# Reshaping a minibinder for the bacterial protein EJ913_12665

The starting design is an 85-residue minibinder that meets its target, the bacterial UPF0225 protein EJ913_12665, mainly through two elements. Its N-terminal loop runs along the target's strands and reaches a cluster of aromatic side chains, while its third helix lies across neighbouring helix and strand surfaces.

Target sequence: MPATAECPCRSGKTLEACCGPYLAGLPAPTAEALMRSRYSAFSTGDIDYLRETLLPSTRDDFNREEVEAWAKNSTWTGLEIRGTEAGQPGDSEGVVEFVARFSMNGKPMTHHETSRFAHQDGRWYYVDGTLGARPRSGPKTGRNEPCPCGSGKKYKKCHGASV

Starting binder: QPKPQYSIFHGKYRRKLREKIKEKLKNLTPEIVEELQRYYDDKTLIIILMFIIQEYEEKGVENLSPEEKIIYENAKKFFNYIISQ

A model of the two together, with the target as the first chain:
């Protein structure tokens, strides 16, 4: 992919002004920058980058062939950062909530994830992620919204029933 | 309390789910299809089925045990079923 092309992560910047330096080896300065660079790596098939940006203690589960097949068989069509918590220079941890869009065999798919990141030895790493929105410190979950426990039930039918 | 559903981007969860789905694929019935689609969204199933298919194709289809051949053929059936919906 040319360095002057629009960055795959949909930041509105060119590759060289956005994810390019991190894909080339510079440490991402924030958890969000790391997350964006991992999305770009998926979209361009940079499997080494995807492995190298996992927290080292979690790499035993990395299967190159699976990740490569996923990247090759997907067209990555969008990325939206819904929010971040911490993950700034000087922080040891960060959280990024995002929605990634892709398609396989013409079937469009949407992936909503809240991912945890850790800063270790001068670099940000992906730790793990859970489906859905990040926990909020604001108003309580609405009665008809999905319960945050991930059960698939509405809040009023799950954890909100006893209130 | 139910445990949160982990992301398919999480390698440990992918590996566990792949083995669980292989077990269900040993005898793929309409009831099993319905069960799996009730528990998992289509993107999760499509991605996991693709991983199973790729694993067996890289091993070489001619090198699969009889049970692995059943799993492989059922993975392809289920994959094509979901994709066509």
């Amino acid at each position: 992919m040319p360095a002057t092309a629009e960055c795959p992560c949909r930041s509105g910047k060119t590759l060289e002004a956005c994810c390019g330096p991190y894909l080339a080896g510079l440490p991402a300065p924030t958890a969000e920058a790391l997350m964006r660079s991992r999305y770009s790596a998926f979209s361009t098939g940079d499997i080494d980058y995807l492995r190298e940006t996992l927290l080292p203690s979690t790499r035993d589960d990395f299967n190159r062939e699976e990740v490569e097949a996923w990247a090759k068989n997907s067209t990555w069509t969008g990325l939206e950062i819904r929010g971040t918590e911490a993950g700034q220079p000087g922080d040891s941890e960060g959280v990024v909530e995002f929605v990634a869009r892709f398609s396989m065999n013409g079937k469009p798919m949407t992936h909503h994830e809240t991912s945890r990141f850790a800063h270790q030895d001068g670099r940000w790493y992906y730790v793990d992620g859970t489906l859905g929105a990040r926990p909020r410190s604001g108003p309580k979950t609405g009665r008809n919204e999905p319960c945050p426990c991930g059960s698939g039930k509405k809040y009023k039918k799950c954890h909100g029933a006893s209130v | 309390q139910p445990k949160p559903q982990y992301s398919i981007f999480h390698g440990k969860y992918r590996r566990k789910l792949r083995e669980k789905i292989k077990e269900k694929l040993k005898n793929l019935t309409p009831e099993i299809v319905e069960e799996l689609q009730r528990y998992y969204d289509d993107k999760t199933l499509i991605i996991i089925l693709m991983f199973i298919i790729q694993e067996y194709e890289e091993k070489g289809v001619e090198n699969l045990s009889p049970e692995e051949k059943i799993i492989y053929e059922n993975a392809k059936k289920f994959f094509n079923y979901i994709i066509s919906q």

Every structure and every effect on binding described here is computed rather than measured. Each candidate is compared with the baseline, the best design so far, and its swaps carry forward only if it improves on that design.

## 1. H10Y

His10, in the binder's N-terminal loop, rests against the target's Asp128. What does H10Y do to the predicted strength of the complex?

Nothing notable, so the baseline stays. Tyr10 also lies against Asp128, suggesting that one polar ring serves about as well as the other.

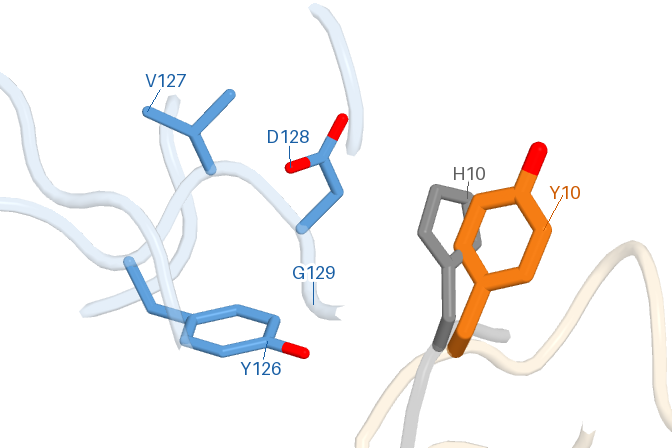
H10Y beside the target's Tyr126 and Asp128, with the old side chain in gray, the new one in orange and target residues in blue. In every panel, a dashed line is a polar contact in that particular model; only those that persist from model to model count as bonds in the text.

## 2. E58Q

Glu58, on the binder's third helix, touches the target's Glu65. Does E58Q reduce the binder's affinity?

No, predicted affinity seems steady, and Glu58 stays. Gln58 only grazes Glu65. Removing one of two neighbouring negative charges can relieve repulsion, but this contact appears to count for little.

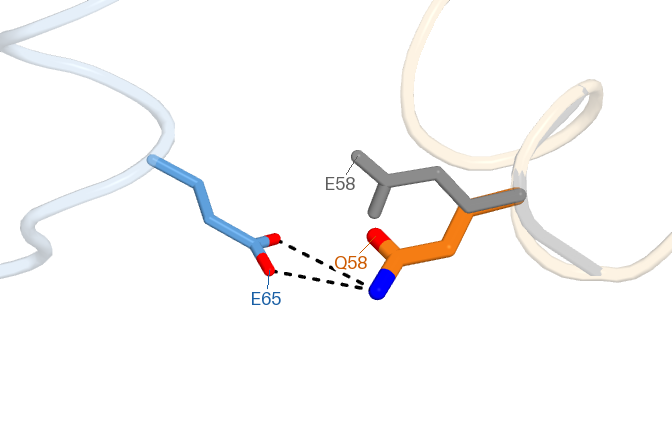
E58Q beside the target's Glu65.

## 3. M50Q

Met50, also on the binder's third helix, nestles against the target's Trp70, Asn73 and Met104. Does M50Q make for a better or a worse binder?

A worse one, by prediction, so Met50 stays. The variant cannot be placed reliably on the target. Glutamine is similar in length to methionine, but its polar amide probably suits the greasy surfaces of Trp70 and Met104 less well.

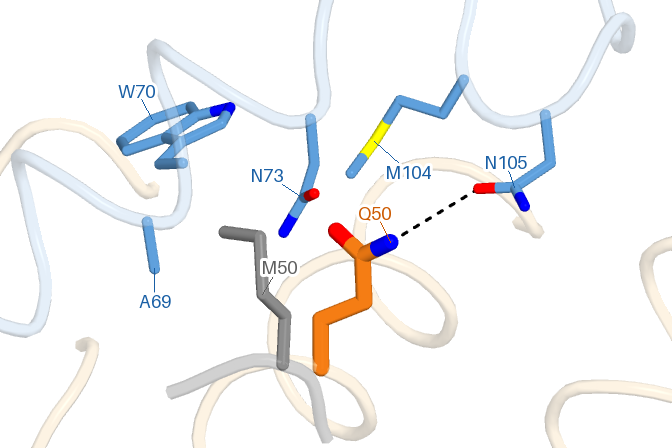
M50Q with the target's Trp70, Asn73 and Met104.

## 4. P2V/I8L/H10L

In the binder's loop, Pro2 has no lasting target contact, Ile8 touches the target's Trp70, and His10 touches its Asp128. Does P2V/I8L/H10L make this a better binder?

Yes, it is predicted to, and it becomes the baseline. Val2 still has no steady partner, Leu8 keeps Trp70, and Leu10 reaches the target's Tyr126 as well as Asp128. Tyr126 also gains a hydrogen bond with the binder's Ser7 and a contact with its Phe9. A closer fit around that tyrosine may explain the gain, though this candidate alone cannot credit any single swap.

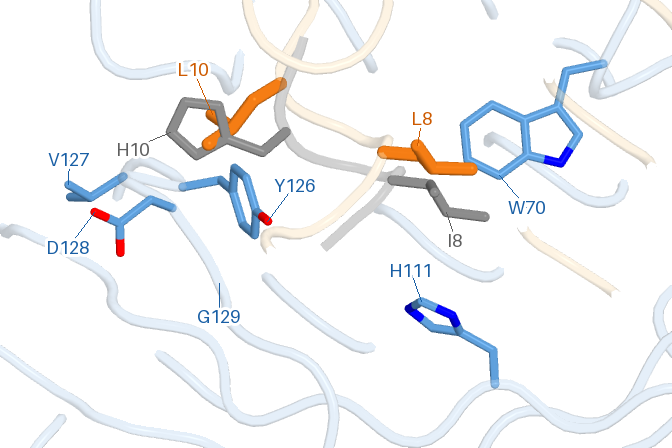
I8L/H10L with the target's Trp70, Tyr126 and Asp128.

## 5. L10H

The binder's Leu10 lies against the target's Tyr126 and Asp128. True or false: would L10H boost affinity?

False; predicted affinity goes down, and Leu10 stays. His10 keeps Asp128 but loses Tyr126, and the binder's Phe9 and Ile46 lose the target's Glu113 and Met104, respectively. This reversal isolates position 10 and indicates that leucine contributes to the previous gain, probably by fitting a nonpolar surface against the tyrosine ring.

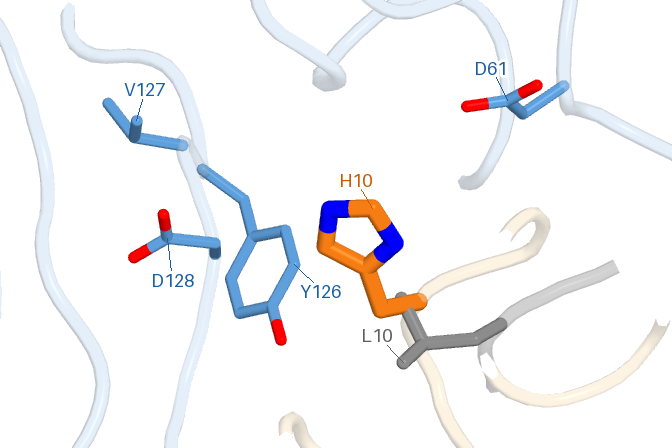
L10H near the target's Tyr126 and Asp128.

## 6. F9R

The binder's Phe9 sits among the target's Phe42, Trp70, Glu113 and Tyr126. Would you expect F9R to loosen the binder's hold?

Yes, the modelled hold loosens, and Phe9 stays. Arg9 hydrogen-bonds to Tyr126 and touches the target's Gly129. The binder shifts: its Ser7 loses its hydrogen bonds, and its Leu8 meets the target's Gly150, Ser151 and Gly152. A charged side chain is probably a poor match for this largely aromatic pocket.

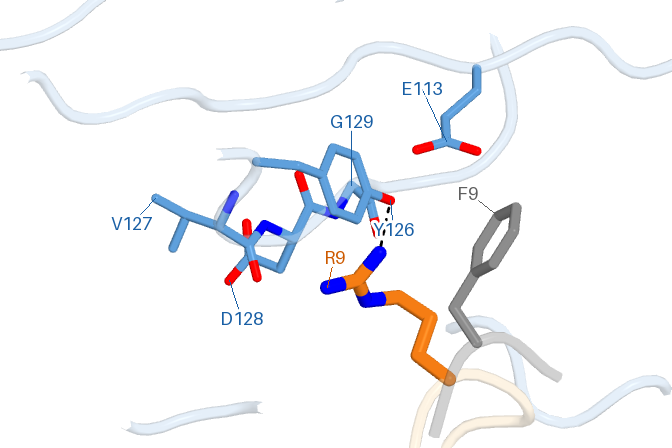
F9R with the target's Glu113, Tyr126 and Gly129.

## 7. Y13S

Tyr13, near the end of the binder's loop, has no consistent partner on the target. What does Y13S do to the strength of the complex?

It strengthens it greatly in the prediction, giving a new baseline. Ser13 forms a backbone-to-backbone hydrogen bond with the target's Asp61, while the binder's Ser7 lets go of the target's Gly129. Since the new bond uses the main chain, the benefit may come from shedding a bulky ring and letting the loop settle closer.

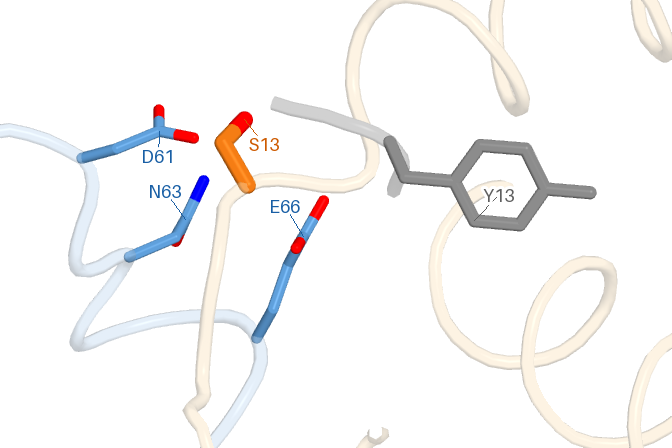
Y13S near the target's Asp61, Asn63 and Glu66.

## 8. F9Y/S13L/Q54T

The binder's Phe9 now sits among the target's Phe42, Trp70, Trp76, Phe98, His111 and Tyr126. Its Ser13 bonds to the backbone of the target's Asp61, and its Gln54, on the third helix, skims the target's Ala69 and Asn73. Does F9Y/S13L/Q54T reduce affinity?

Yes, predicted affinity seems to fall sharply, and the baseline stands. The binder moves, with Tyr9 touching only His111, Leu13 meeting the target's Gly150 and Ser151, and Thr54 its Glu65. The pocket may resist an added hydroxyl, or bulk at position 13 may displace the loop, but the swaps cannot be judged separately.

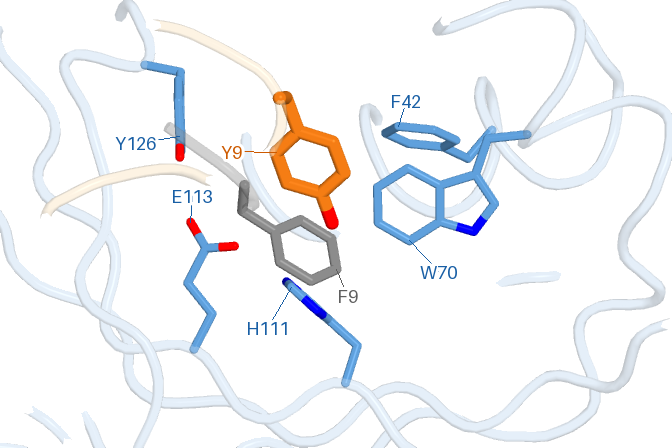
F9Y with the target's Phe42, Trp70 and His111.

## 9. F9I/K12A/R18V

The binder's Phe9 fills the aromatic pocket, and its Lys12 leans on the target's Asp61. Arg18, on the binder's first helix, forms a salt bridge with the target's Glu66. Is the binder better or worse with F9I/K12A/R18V?

Far worse, according to the prediction, and the swaps are dropped. No dependable arrangement of the complex emerges. An aromatic ring and two positive charges near acidic target residues disappear together, and any of these losses could matter.

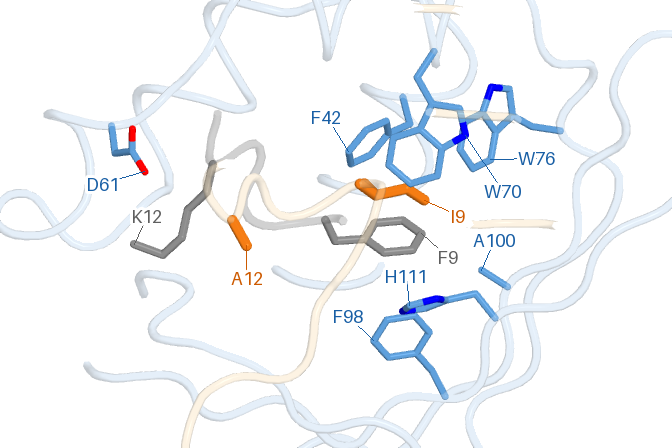
F9I/K12A with the target's Phe42, Asp61, Trp70 and Trp76.

## 10. L10K/G11I/R14K

The binder's Leu10 touches the target's Tyr126 and Asp128, while the backbones of its Gly11 and Arg14 hydrogen-bond to the target's Asn63 and Glu66, respectively. Does L10K/G11I/R14K make a better binder?

No, it is predicted to make a much worse one, so the baseline holds. Lys10 touches Tyr126 and makes a backbone hydrogen bond to it, and Lys14 keeps the bond to Glu66. Ile11 meets the target's Phe42, Phe62, Val67 and Trp70 but lacks the bond to Asn63. The added nonpolar contact may come at the expense of the loop's shape, although no swap is isolated.

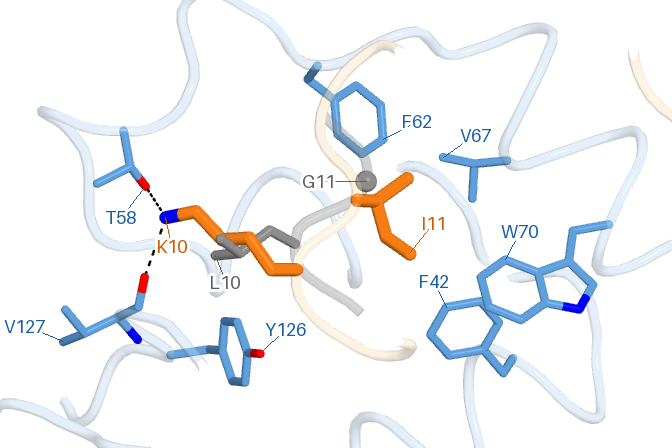
L10K/G11I with the target's Phe42, Phe62, Val67, Trp70 and Tyr126.

## 11. F51Y/I83Q/Q85T

Phe51, on the binder's third helix, presses against the target's Glu66 and Trp70. Ile83, on the fourth, touches the target's Asn105 and Lys107, and the binder's terminal Gln85 brushes Lys107. Is it true or false that F51Y/I83Q/Q85T would boost affinity?

False; computed affinity drops steeply, and none of the swaps is kept. The binder's position is too uncertain to read contacts from. Added polarity at positions 51 and 83 could spoil their packing, but each swap's share is unknown.

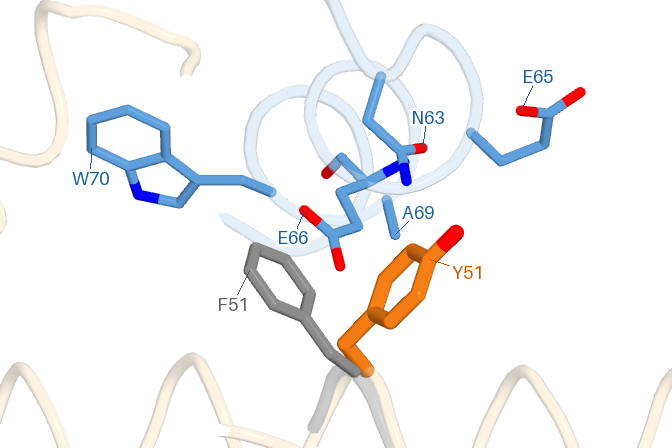
F51Y near the target's Glu66, Ala69 and Trp70.

## 12. L8V/G11S/Q54F

The binder's Leu8 rests on the target's Trp70, Gly11 pairs with the backbone of the target's Asn63, and Gln54 lightly meets the target's Ala69 and Asn73. Would you expect L8V/G11S/Q54F to loosen the hold?

Yes, the predicted hold loosens greatly, and the baseline is unchanged. With no trustworthy placement, contacts cannot explain the loss. Both candidates that replace Gly11 fare badly, hinting that the loop needs glycine's flexibility, but both carry other swaps.

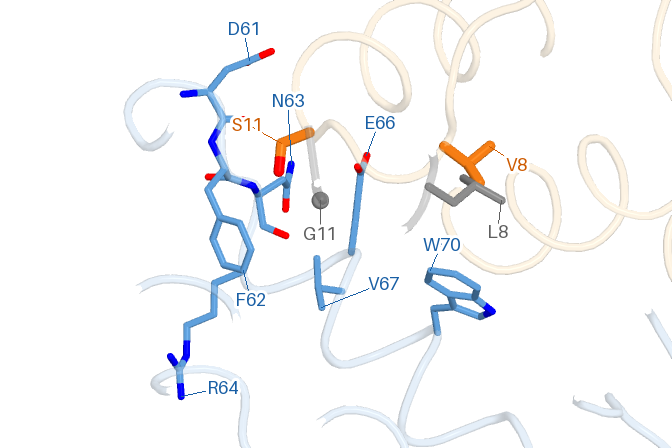
L8V/G11S with the target's Phe62, Asn63 and Trp70.

## 13. L8F

The binder's Leu8 has the target's Trp70 as its partner. What does L8F do to the strength of the complex?

It is predicted to strengthen it, and Phe8 joins the baseline. The partner is still Trp70, and an aromatic ring plausibly offers the tryptophan a broader surface than leucine does. Elsewhere, the binder's Gln5 gains contact with the target's Leu131, while its Ile47 loses the target's Phe102.

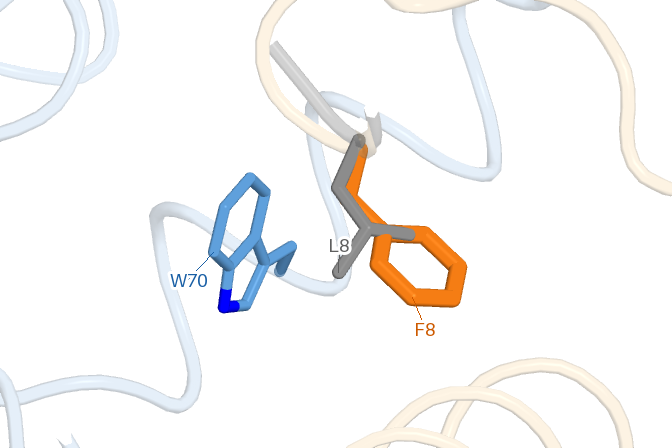
L8F beside the target's Trp70.

## 14. S7K

Ser7, in the binder's loop, hydrogen-bonds to the target's Glu113 and Tyr126. Does S7K reduce affinity?

Yes, modelled affinity seems to decrease a great deal, so Ser7 stays. Lys7 finds no stable partner, the binder shifts, and its Phe9 loses the target's Trp76. Although lysine could in principle pair with Glu113, it is probably too long for a spot that suits a small hydroxyl.

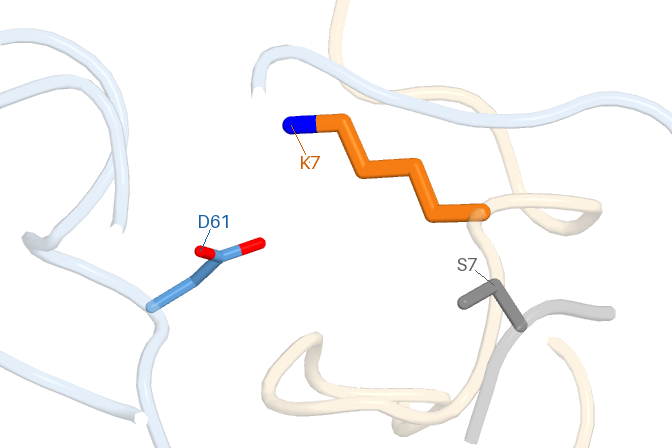
S7K with the target's Asp61.

## 15. K12L

Lys12, in the binder's loop, lies against the target's Asp61. Does K12L turn this into a better or a worse binder?

A far worse one is predicted, and Lys12 stays. The variant has no well-defined place on the target. Leucine keeps some hydrocarbon surface but removes the positive charge, so a favorable charge beside Asp61 may be what is lost.

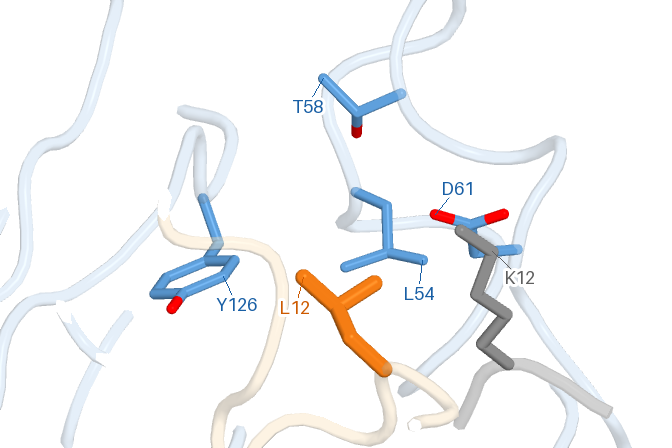
K12L with the target's Leu54, Thr58, Asp61 and Tyr126.

## 16. F8I/L10H/D41S

The binder's Phe8 and Leu10 touch the target's Trp70 and Tyr126, respectively. Its Asp41, in a loop before the third helix, makes no persistent target contact. Does F8I/L10H/D41S improve the binder?

No, the prediction is much worse, and the baseline remains. The bound arrangement is unresolved. Undoing the favored choices at positions 8 and 10 is a likely cause, given the earlier single swaps there, though D41S may also contribute.

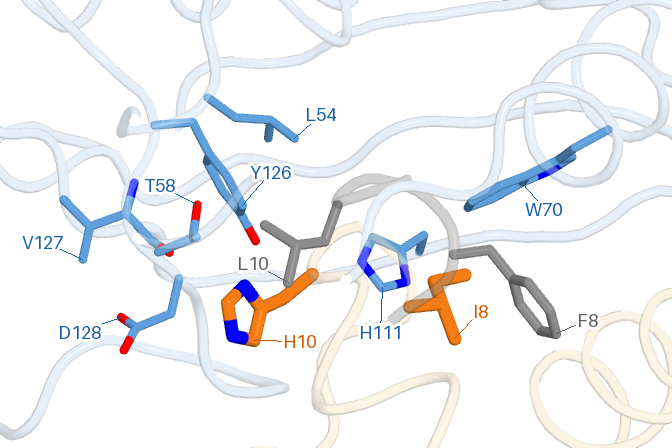
F8I/L10H with the target's Trp70, Tyr126 and Asp128.

## 17. K43A

Lys43, on the binder's third helix, lies along the target's Phe102 and Met109 and hydrogen-bonds to its His111 and the backbone of its Thr110. True or false: would K43A raise affinity?

False; predicted affinity falls a long way, and Lys43 stays. Ala43 still touches Phe102 and Met109, but the hydrogen bonds vanish. The binder shifts, and its Phe9 loses the target's Trp70 and His111. The lysine's amino group probably helps hold the binder in register.

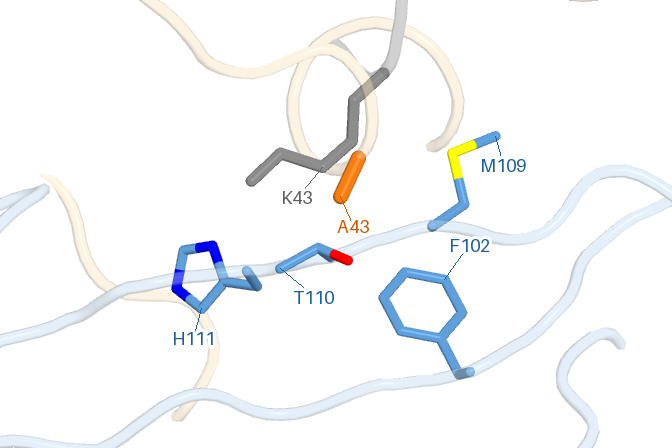
K43A with the target's Phe102, Met109, Thr110 and His111.

## What does this target want from a binder?

The best design overall is candidate 13, which carries P2V/I8F/H10L/Y13S and is predicted to bind far better than the start, with a confidently modelled interface.

Final binder: QVKPQYSFFLGKSRRKLREKIKEKLKNLTPEIVEELQRYYDDKTLIIILMFIIQEYEEKGVENLSPEEKIIYENAKKFFNYIISQ

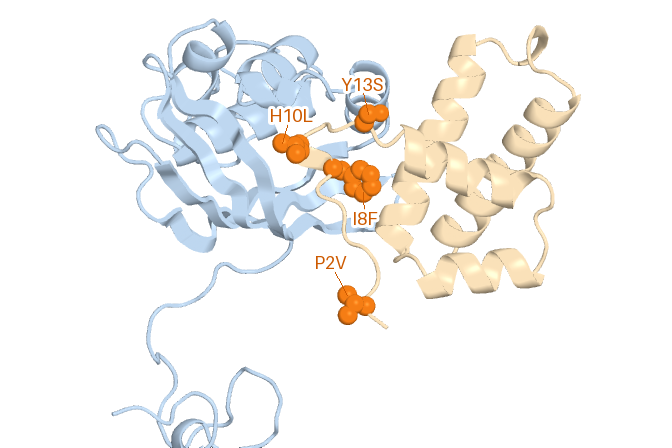
The final complex, with the target in pale blue, the binder in pale orange and side chains that differ from the start as orange spheres.

The predictions favor a binder loop that presents nonpolar side chains to the target's aromatic ones: Phe8 against Trp70, Phe9 in the pocket lined by Phe42, Trp70, Trp76 and Phe98, and Leu10 against Tyr126. Around these, they favor a small hydrogen-bonding Ser7, a positive Lys12 beside the target's Asp61, and a compact Ser13 that bonds to the target's Asp61 and Asn63. The case for the binder's Gly11 is only suggestive, and Val2 has no demonstrated role.

On the binder's third helix, the predictions favor a long, hydrogen-bonding Lys43 and a nonpolar Met50, while position 58 accepts glutamate or glutamine. The binder's Arg18, Phe51 and Ile83 seem prudent to keep, though none is tested alone. The predictions argue against arginine at position 9, lysine at 7, histidine at 10, leucine at 12, bulk at 13, a shortened side chain at 43 and a polar amide at 50.